Researcher: The target is an Arabidopsis alpha/beta-hydrolase superfamily protein: MAASSSSNRADFVVQPKGEHRVTIVWLHDKDEHFSDSVQFVKNLNLNNIKWICPSLVLPTSRNKPEYNINHALYLTAERVANLFSDEPENVIKGVGGFGMGAAVALHFATSCALNHYTINPRVVVGISGWLSKAKSLKRSIEFASYEAPARAASQSILLTHGQRDHVPHLCGCGEEAAFILREAGFRDVRFLPFARFGPIAHEINRNVMVKSWLEEKLPLDVVLAKECLP

The starting binder is a nanobody, numbered sequentially along its chain: QGQLVESGGGLVQPGGSLRLSCADAGDIFSISIMAWYRQAPGKERELVARINPFGDTEYADFVKGRFTISRDNAKSTLYLQMNSLKPEDTAMYYCARLDPLYIWEIYWGQGTRVTVSA

In silico complex, binder last:
């Protein structure tokens, strides 16, 4: 072994309940820990999904914030691609996350559609994320490869915003991302803003929406609703 | 934009060969998707060939095995080997780069002219 252990999977894997049909990488926000991701994905209580919840360390920049943020998104997306390298070819791939983790998930998904990575996720979940400026994403997909329009069209994307309804303009990043993606040929993009009640109801509704959406898009064994509490 | 410099164009007889080069002065060549496009007088710019960072290639149908795209990441240089040239290949040939740090931006070179005349 090297002087420091470097297994990307070992510390952050939630094994699938039942048959392994899907692998999803779940990305925490910049102010969170991988254990927050593990808690979230376990609370979804979904069958057939292997979850990989990496610990993210994002570089801090004091000199070039925009460039360093985009560079961090790129480097983290590259790490996400590498986390899939040991996964079986026939297993469905997905990616999701919160905040900056959601931004990485969207960056990874669009890079996959552009055929920058050979992987293409079937499901993408962005909670309170954003998509970096994409003035010509449609043209860039057409530039990237003959397969890129079909790769974009085959992804299913859920965008949702975790803020209370008392600040409605905070939904703008997710709504703008959905618009950009739809214009670029991502044919299955759903934007769901959250409920207008307090934080507990907001989190319950978010978890129910994410769970229900994943059950709709993925071939999972059904968990009975009365036994499926977050 | 202006960091891509094409060379190798010129006048050639039908059936001849040319090798185009595109030097990228930037530092992201090895992680970028690269392409050659061409534009004949009075026509739209059209794809000739693409190559991703992993070496996977795609060619327009009119190429029919006559052209080969390649890249040298150590020299940050993109190539197009053009064989069996035909008069209809006469066009301005452009190098293009898709920038992964600004995922959606395409940068174009100034082009190099290829003329195939009988």
């Amino acid at each position: 072994m090297a002087a420091s252990s470097s297994s990307n999977r070992a510390d952050f894997v939630v094994q699938p309940k039942g048959e392994h049909r899907v692998t999803i990488v779940w990305l925490h926000d910049k102010d969170e820990h991988f254990s927050d991701s593990v808690q979230f994905v376990k609370n979804l209580n979904l069958n057939n999904i292997k979850w990989i919840c990496p610990s993210l360390v994002l570089p801090t920049s004091r000199n070039k914030p925009e460039y360093n943020i985009n560079h961090a998104l790129y480097l983290t997306a590259e790490r996400v691609a590498n986390l899939f390298s040991d996964e079986p070819e026939n297993v469905i791939k997905g990616v999701g996350g919160f905040g900056m983790g959601a931004a990485v998930a969207l960056h990874f998904a669009t890079s996959c559609a552009l055929n920058h990575y050979t992987i293409n996720p079937r499901v993408v979940v962005g909670i309170s994320g954003w998509l970096s400026k994409a003035k010509s994403l449609k043209r860039s997909i057409e530039f990237a490869s003959y397969e890129a329009p079909a790769r974009a069209a085959s992804q299913s994307i859920l965008l949702t915003h975790g803020q209370r309804d008392h600040v409605p303009h905070l939904c703008g990043c997710g709504e703008e991302a959905a618009f950009i993606l739809r214009e670029a040929g991502f044919r299955d993009v759903r934007f769901l803003p959250f409920a207008r009640f307090g934080p507990i109801a907001h989190e319950i509704n978010r978890n129910v929406m994410v769970k229900s959406w994943l059950e709709e898009k993925l071939p999972l064994d059904v968990v009975l609703a009365k036994e499926c509490l977050p | 934009q202006g960091q891509l410099v094409e060379s190798g164009g010129g006048l050639v007889q039908p059936g001849g060969s040319l090798r185009l080069s595109c030097a990228d002065a930037g530092d992201i060549f090895s992680i970028s998707i690269m392409a050659w496009y061409r534009q004949a007088p009075g026509k739209e710019r059209e794809l000739v060939a693409r190559i991703n960072p992993f070496g996977d290639t795609e060619y327009a149908d009119f190429v029919k095995g006559r052209f080969t795209i390649s890249r040298d990441n150590a020299k940050s240089t993109l190539y197009l080997q053009m064989n069996s040239l035909k008069p209809e290949d006469t066009a301005m040939y452009y190098c293009a780069r898709l920038d992964p740090l600004y995922i959606w931006e395409i940068y174009w070179g100034q082009g190099t002219r290829v003329t195939v005349s009988a």

Modeller: All structures and binding effects here are model predictions, so experiments might show something different.

Researcher: Is E58L, in the binder's CDR2, a favourable mutation for binding?

Modeller: It is predicted to be neutral. Glutamate lies against target S145 and Y146 and hydrogen bonds to the Y146 backbone. Leucine keeps only the S145 contact, which suggests that this hydrogen bond contributes little. The starting design remains the baseline.

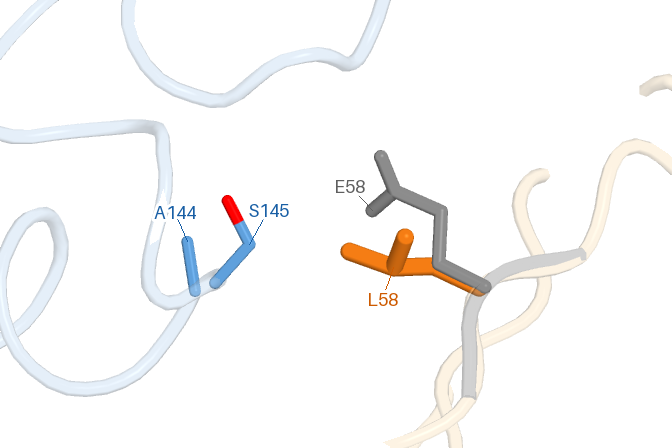
E58L beside target A144 and S145, with the old binder overlaid on the new pose, the old side chain gray, the new one orange and target residues blue. In every panel, a dashed line is a polar contact in that particular model; the discussion ignores those that don't recur across predictions.

Researcher: After W104D in CDR3, does the binder bind more or less avidly?

Modeller: Far more avidly, the predictions say. Tryptophan touches target L114 and makes a backbone hydrogen bond to S140. Aspartate instead settles against target K133, A134 and S136 and hydrogen bonds to the K135 backbone. A short polar side chain probably suits this lysine-bearing loop better than a bulky ring. Elsewhere, binder R50, F54 and Y102 gain contacts, while L98 and I106 lose some. This variant becomes the baseline.

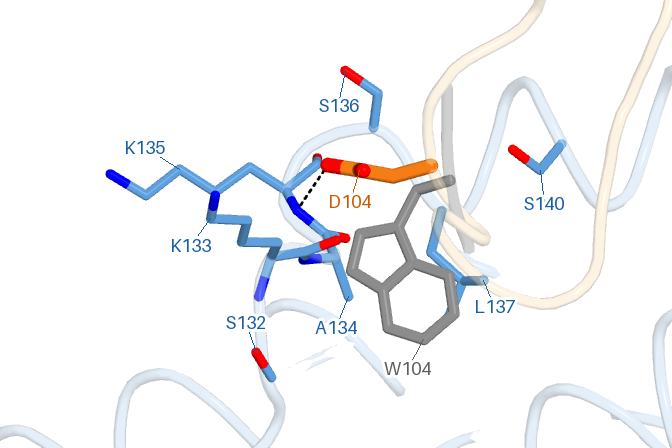
W104D with target residues S132 to L137 and S140.

Researcher: True or false: I31V in CDR1 together with L101R in CDR3 would boost affinity.

Modeller: True, predicted affinity goes up. Isoleucine 31 rests on target Y74, which the smaller valine only grazes, while binder I28 gains contact with that ring. Arginine 101 keeps leucine's contacts with target H71 and Y74 and adds a hydrogen bond from its backbone to N70. Neither mutation can be credited alone, and both are carried forward.

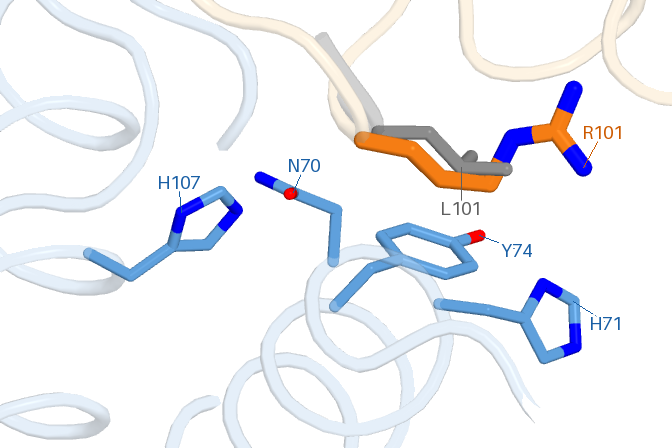
L101R with target N70, H71, Y74 and H107.

Researcher: Does D99V in CDR3 hurt binding?

Modeller: Yes, it hurts predicted binding badly. Aspartate only brushes target H116, yet the valine variant has no reliable bound structure. The contacts don't explain this, though aspartate may help shape CDR3. The baseline keeps D99.

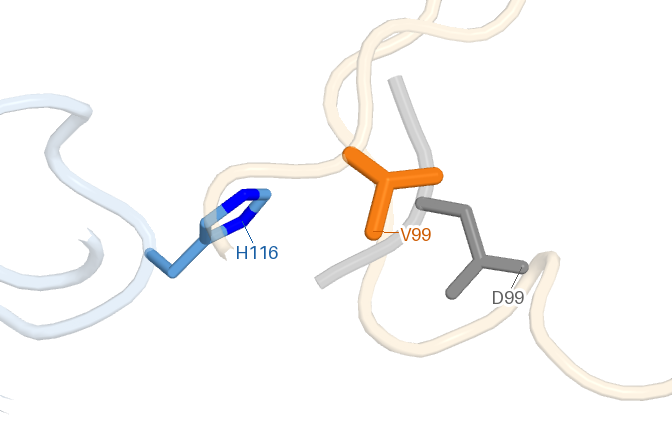
D99V near target H116, with the variant overlaid on the earlier design's pose.

Researcher: Tell me if R97Y with L98F, both in CDR3, compromises binding.

Modeller: Yes, modelled binding is severely compromised. Binder R97 hardly reaches target F143, whereas L98 nestles among target L114, S140 and F143. With both mutations, the binder cannot be placed with confidence. Two aromatic rings may crowd the site or distort the loop, and the pair is dropped.

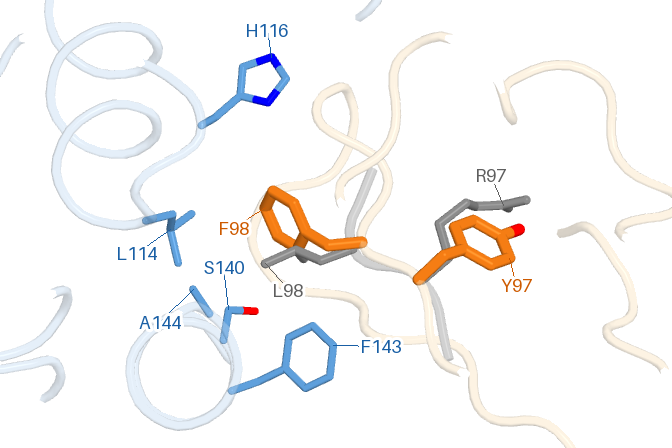
R97Y and L98F with target L114, H116, S140, F143 and A144.

Researcher: Does binding get worse or better with L98V alone?

Modeller: Worse, by prediction. Valine keeps target F143 and gains a backbone hydrogen bond to H116, but loses leucine's contacts with L114 and S140. It is probably too short to span this patch, so leucine stays.

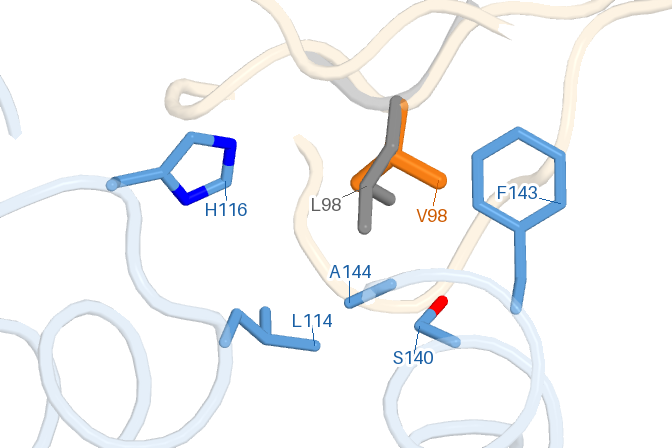
L98V with target L114, H116, S140, F143 and A144.

Researcher: Is I103K in CDR3 a favourable change?

Modeller: No, it is computed to be strongly unfavourable. Isoleucine sits against target L114 and L137, with its backbone hydrogen bonded to S140. The lysine variant yields no dependable binding arrangement, plausibly because burying a charge between leucines is costly. The baseline is unchanged.

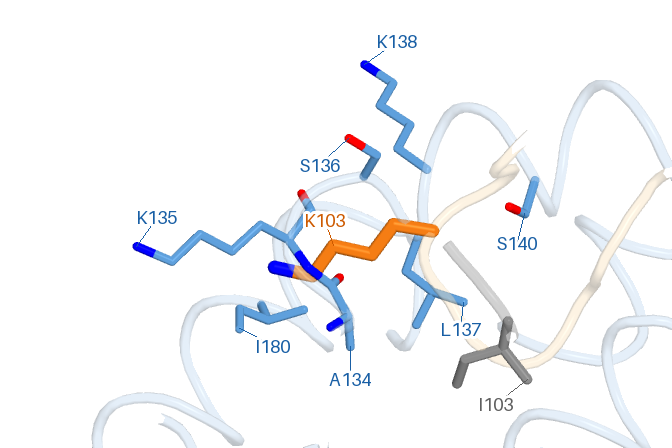
I103K near target A134 to K138 and S140, with the variant overlaid on the earlier design's pose.

Researcher: After P100L in CDR3, is binding more or less avid?

Modeller: Much less avid, in the model. Proline contacts target Y74 and H116 and makes a backbone hydrogen bond to H107. Leucine keeps H116 and reaches L114 but loses the others, and binder I28, I33 and F54 lose contacts too. Proline's rigid ring may hold a turn that positions the wider interface, and it is retained.

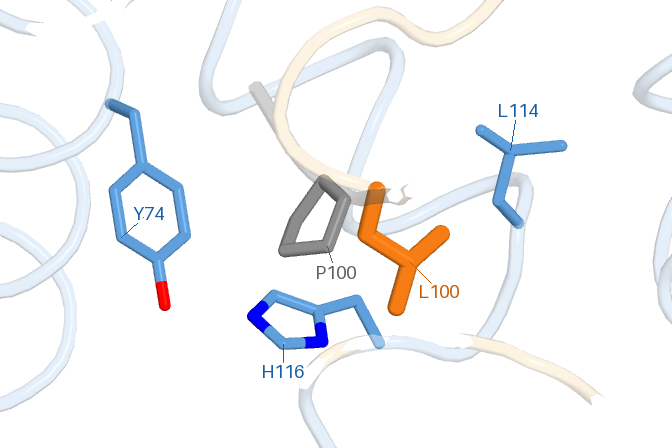
P100L with target Y74, L114 and H116.

Researcher: True or false: P53R in CDR2 would raise affinity.

Modeller: True, affinity is expected to rise. Proline scarcely meets target N115. Arginine forms a salt bridge with target E78, lies along H116 and hydrogen bonds to its backbone. Its reach and positive charge seem to engage partners that proline cannot. Binder R101 loses contact with target H71, but this variant is the new baseline.

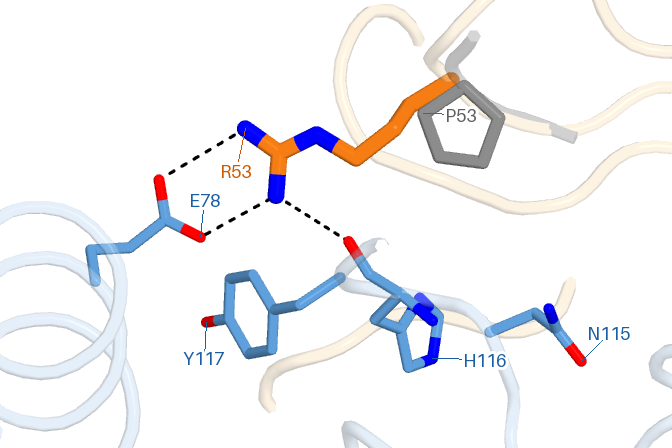
P53R with target E78, N115, H116 and Y117.

Researcher: Does combining R50N in CDR2 with Y102N in CDR3 hurt binding?

Modeller: Yes, predicted binding falls sharply. Arginine 50 stretches along target F143 to Y146 and hydrogen bonds to the E142 and F143 backbones, whereas asparagine offers only a bond to the A144 backbone. At binder position 102, tyrosine's packing against target N70 and K133 gives way to a hydrogen bond with K133. Binder R53 also loses target H116, and binder E58 comes near the like-charged target E147. Losing arginine's reach is a plausible cause, but the two effects cannot be separated. Neither mutation is kept.

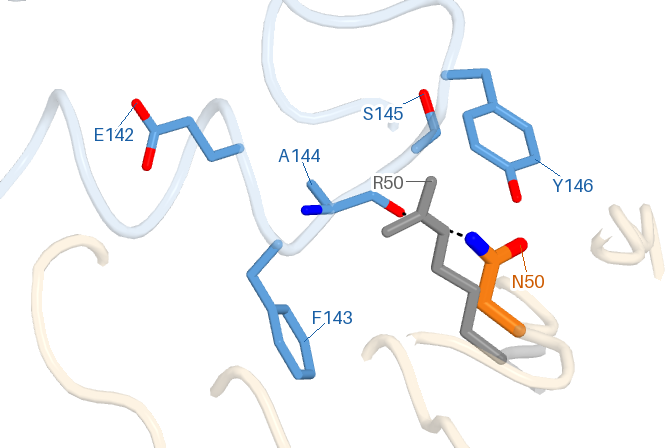
R50N with target residues E142 to Y146.

Researcher: Tell me if D104N compromises binding.

Modeller: No, modelled binding is about the same. Aspartate hydrogen bonds to the backbones of target K135 and S136. Asparagine bonds to the S132 backbone instead and touches A134 and L137, while binder I103 loses several contacts and gains target H107. Negative charge therefore seems dispensable here, although the baseline keeps aspartate.

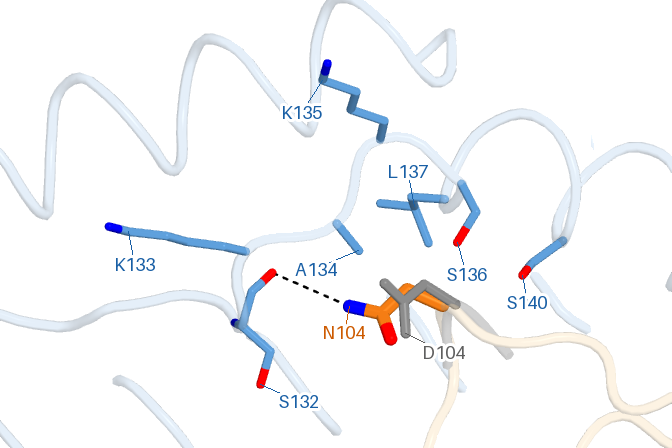
D104N with target residues S132 to L137 and S140.

Researcher: Does binding get worse or better with V31W plus D104E?

Modeller: Far worse, according to the predictions. Tryptophan presses against target H116, which valine only skims, while glutamate loses aspartate's hydrogen bonds and makes just glancing contact with target K133, S136 and S140. Binder P100 and R101 gain contacts, but the salt bridge from R53 to target E78 disappears. Either larger side chain could be shifting the binder, so the baseline stands.

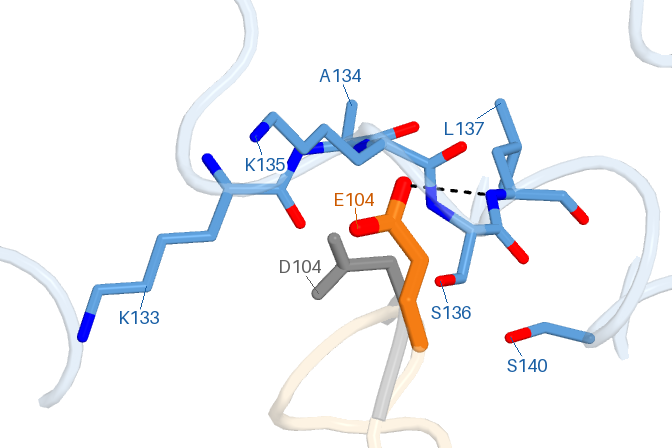
D104E with target residues K133 to L137 and S140.

Researcher: Is E105Q in CDR3 favourable?

Modeller: It is predicted to be neither favourable nor harmful. Glutamate only grazes target S140, and glutamine is similarly peripheral to K133 and S140, which may be why removing the charge matters little. E105 stays.

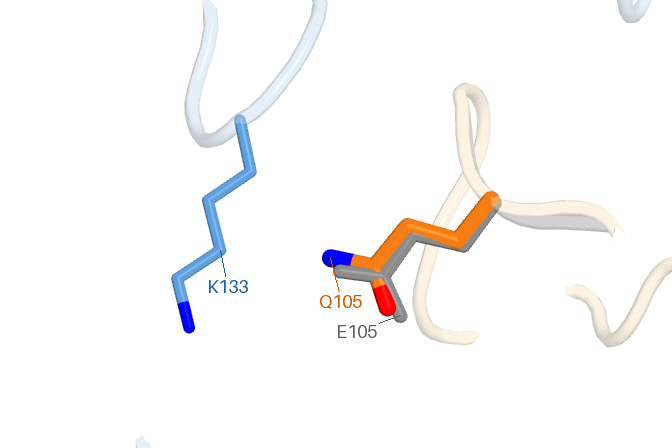
E105Q near target K133.

Researcher: With E58K and D104V together, does the binder bind more or less avidly?

Modeller: Far less avidly, as modelled. In the baseline, E58 hydrogen bonds to the backbone of target Y146, and D104 to those of K135 and S136. The variant has no trustworthy bound structure to compare. Valine's side chain cannot form such bonds, but the charge reversal at 58 may also contribute. Both are set aside.

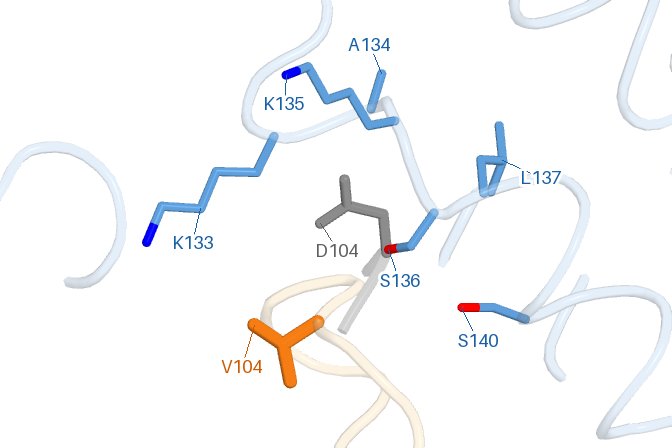
D104V with target residues K133 to L137 and S140.

Researcher: True or false: I28F in CDR1 with I103P in CDR3 would boost affinity.

Modeller: False; computed affinity stays about level. Phenylalanine keeps isoleucine's contact with target Y74 and adds H71. Proline preserves the backbone hydrogen bond to target S140 but trades T110, L114, A134 and L137 for H107. The mutations may offset each other or both be neutral, and neither is adopted.

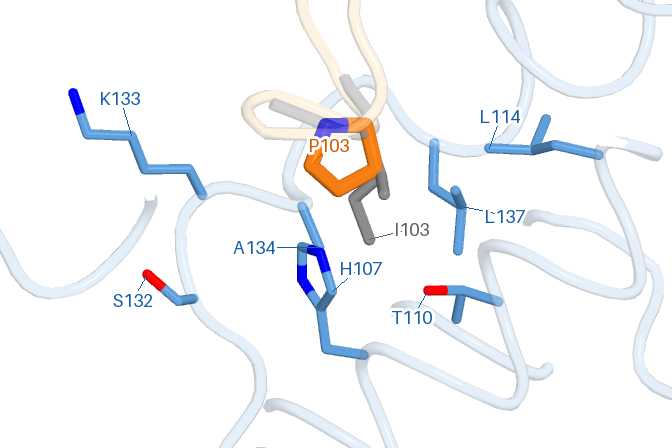
I103P with target H107, T110, L114, A134 and L137.

Researcher: Which design ranks best overall?

Modeller: The one carrying I31V, P53R, L101R and W104D, with a confidently modelled interface and far better predicted binding than the start: QGQLVESGGGLVQPGGSLRLSCADAGDIFSVSIMAWYRQAPGKERELVARINRFGDTEYADFVKGRFTISRDNAKSTLYLQMNSLKPEDTAMYYCARLDPRYIDEIYWGQGTRVTVSA

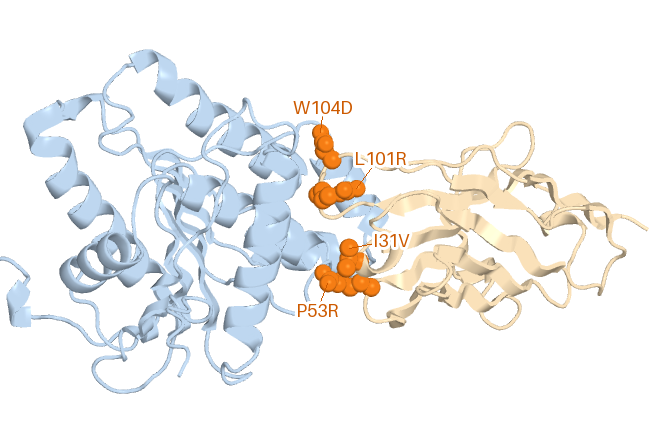
The whole final complex, with the target pale blue, the binder pale orange and side chains that differ from the start as orange spheres.

Researcher: What does this target want from a binder?

Modeller: The predictions favour a largely hydrophobic cradle for target F143, formed by binder I33, A35, Y37, A96, L98 and I106, with R50 bonding to the adjoining target backbone. Binder I28, P100 and R101 cover target Y74, though R101's apparent benefit is seen only alongside V31.

They also favour leucine at binder position 98, proline at 100, a nonpolar residue at 103, arginine at 53 to reach target E78, and a short polar aspartate or asparagine at 104. Binder positions 58 and 105 tolerate leucine and glutamine respectively. The predictions argue against valine at 98 or 99, leucine at 100, lysine at 103 and tryptophan at 104. Shortening R50, enlarging 31 or 98, and placing glutamate or valine at 104 also look risky, though that evidence comes only from paired mutations.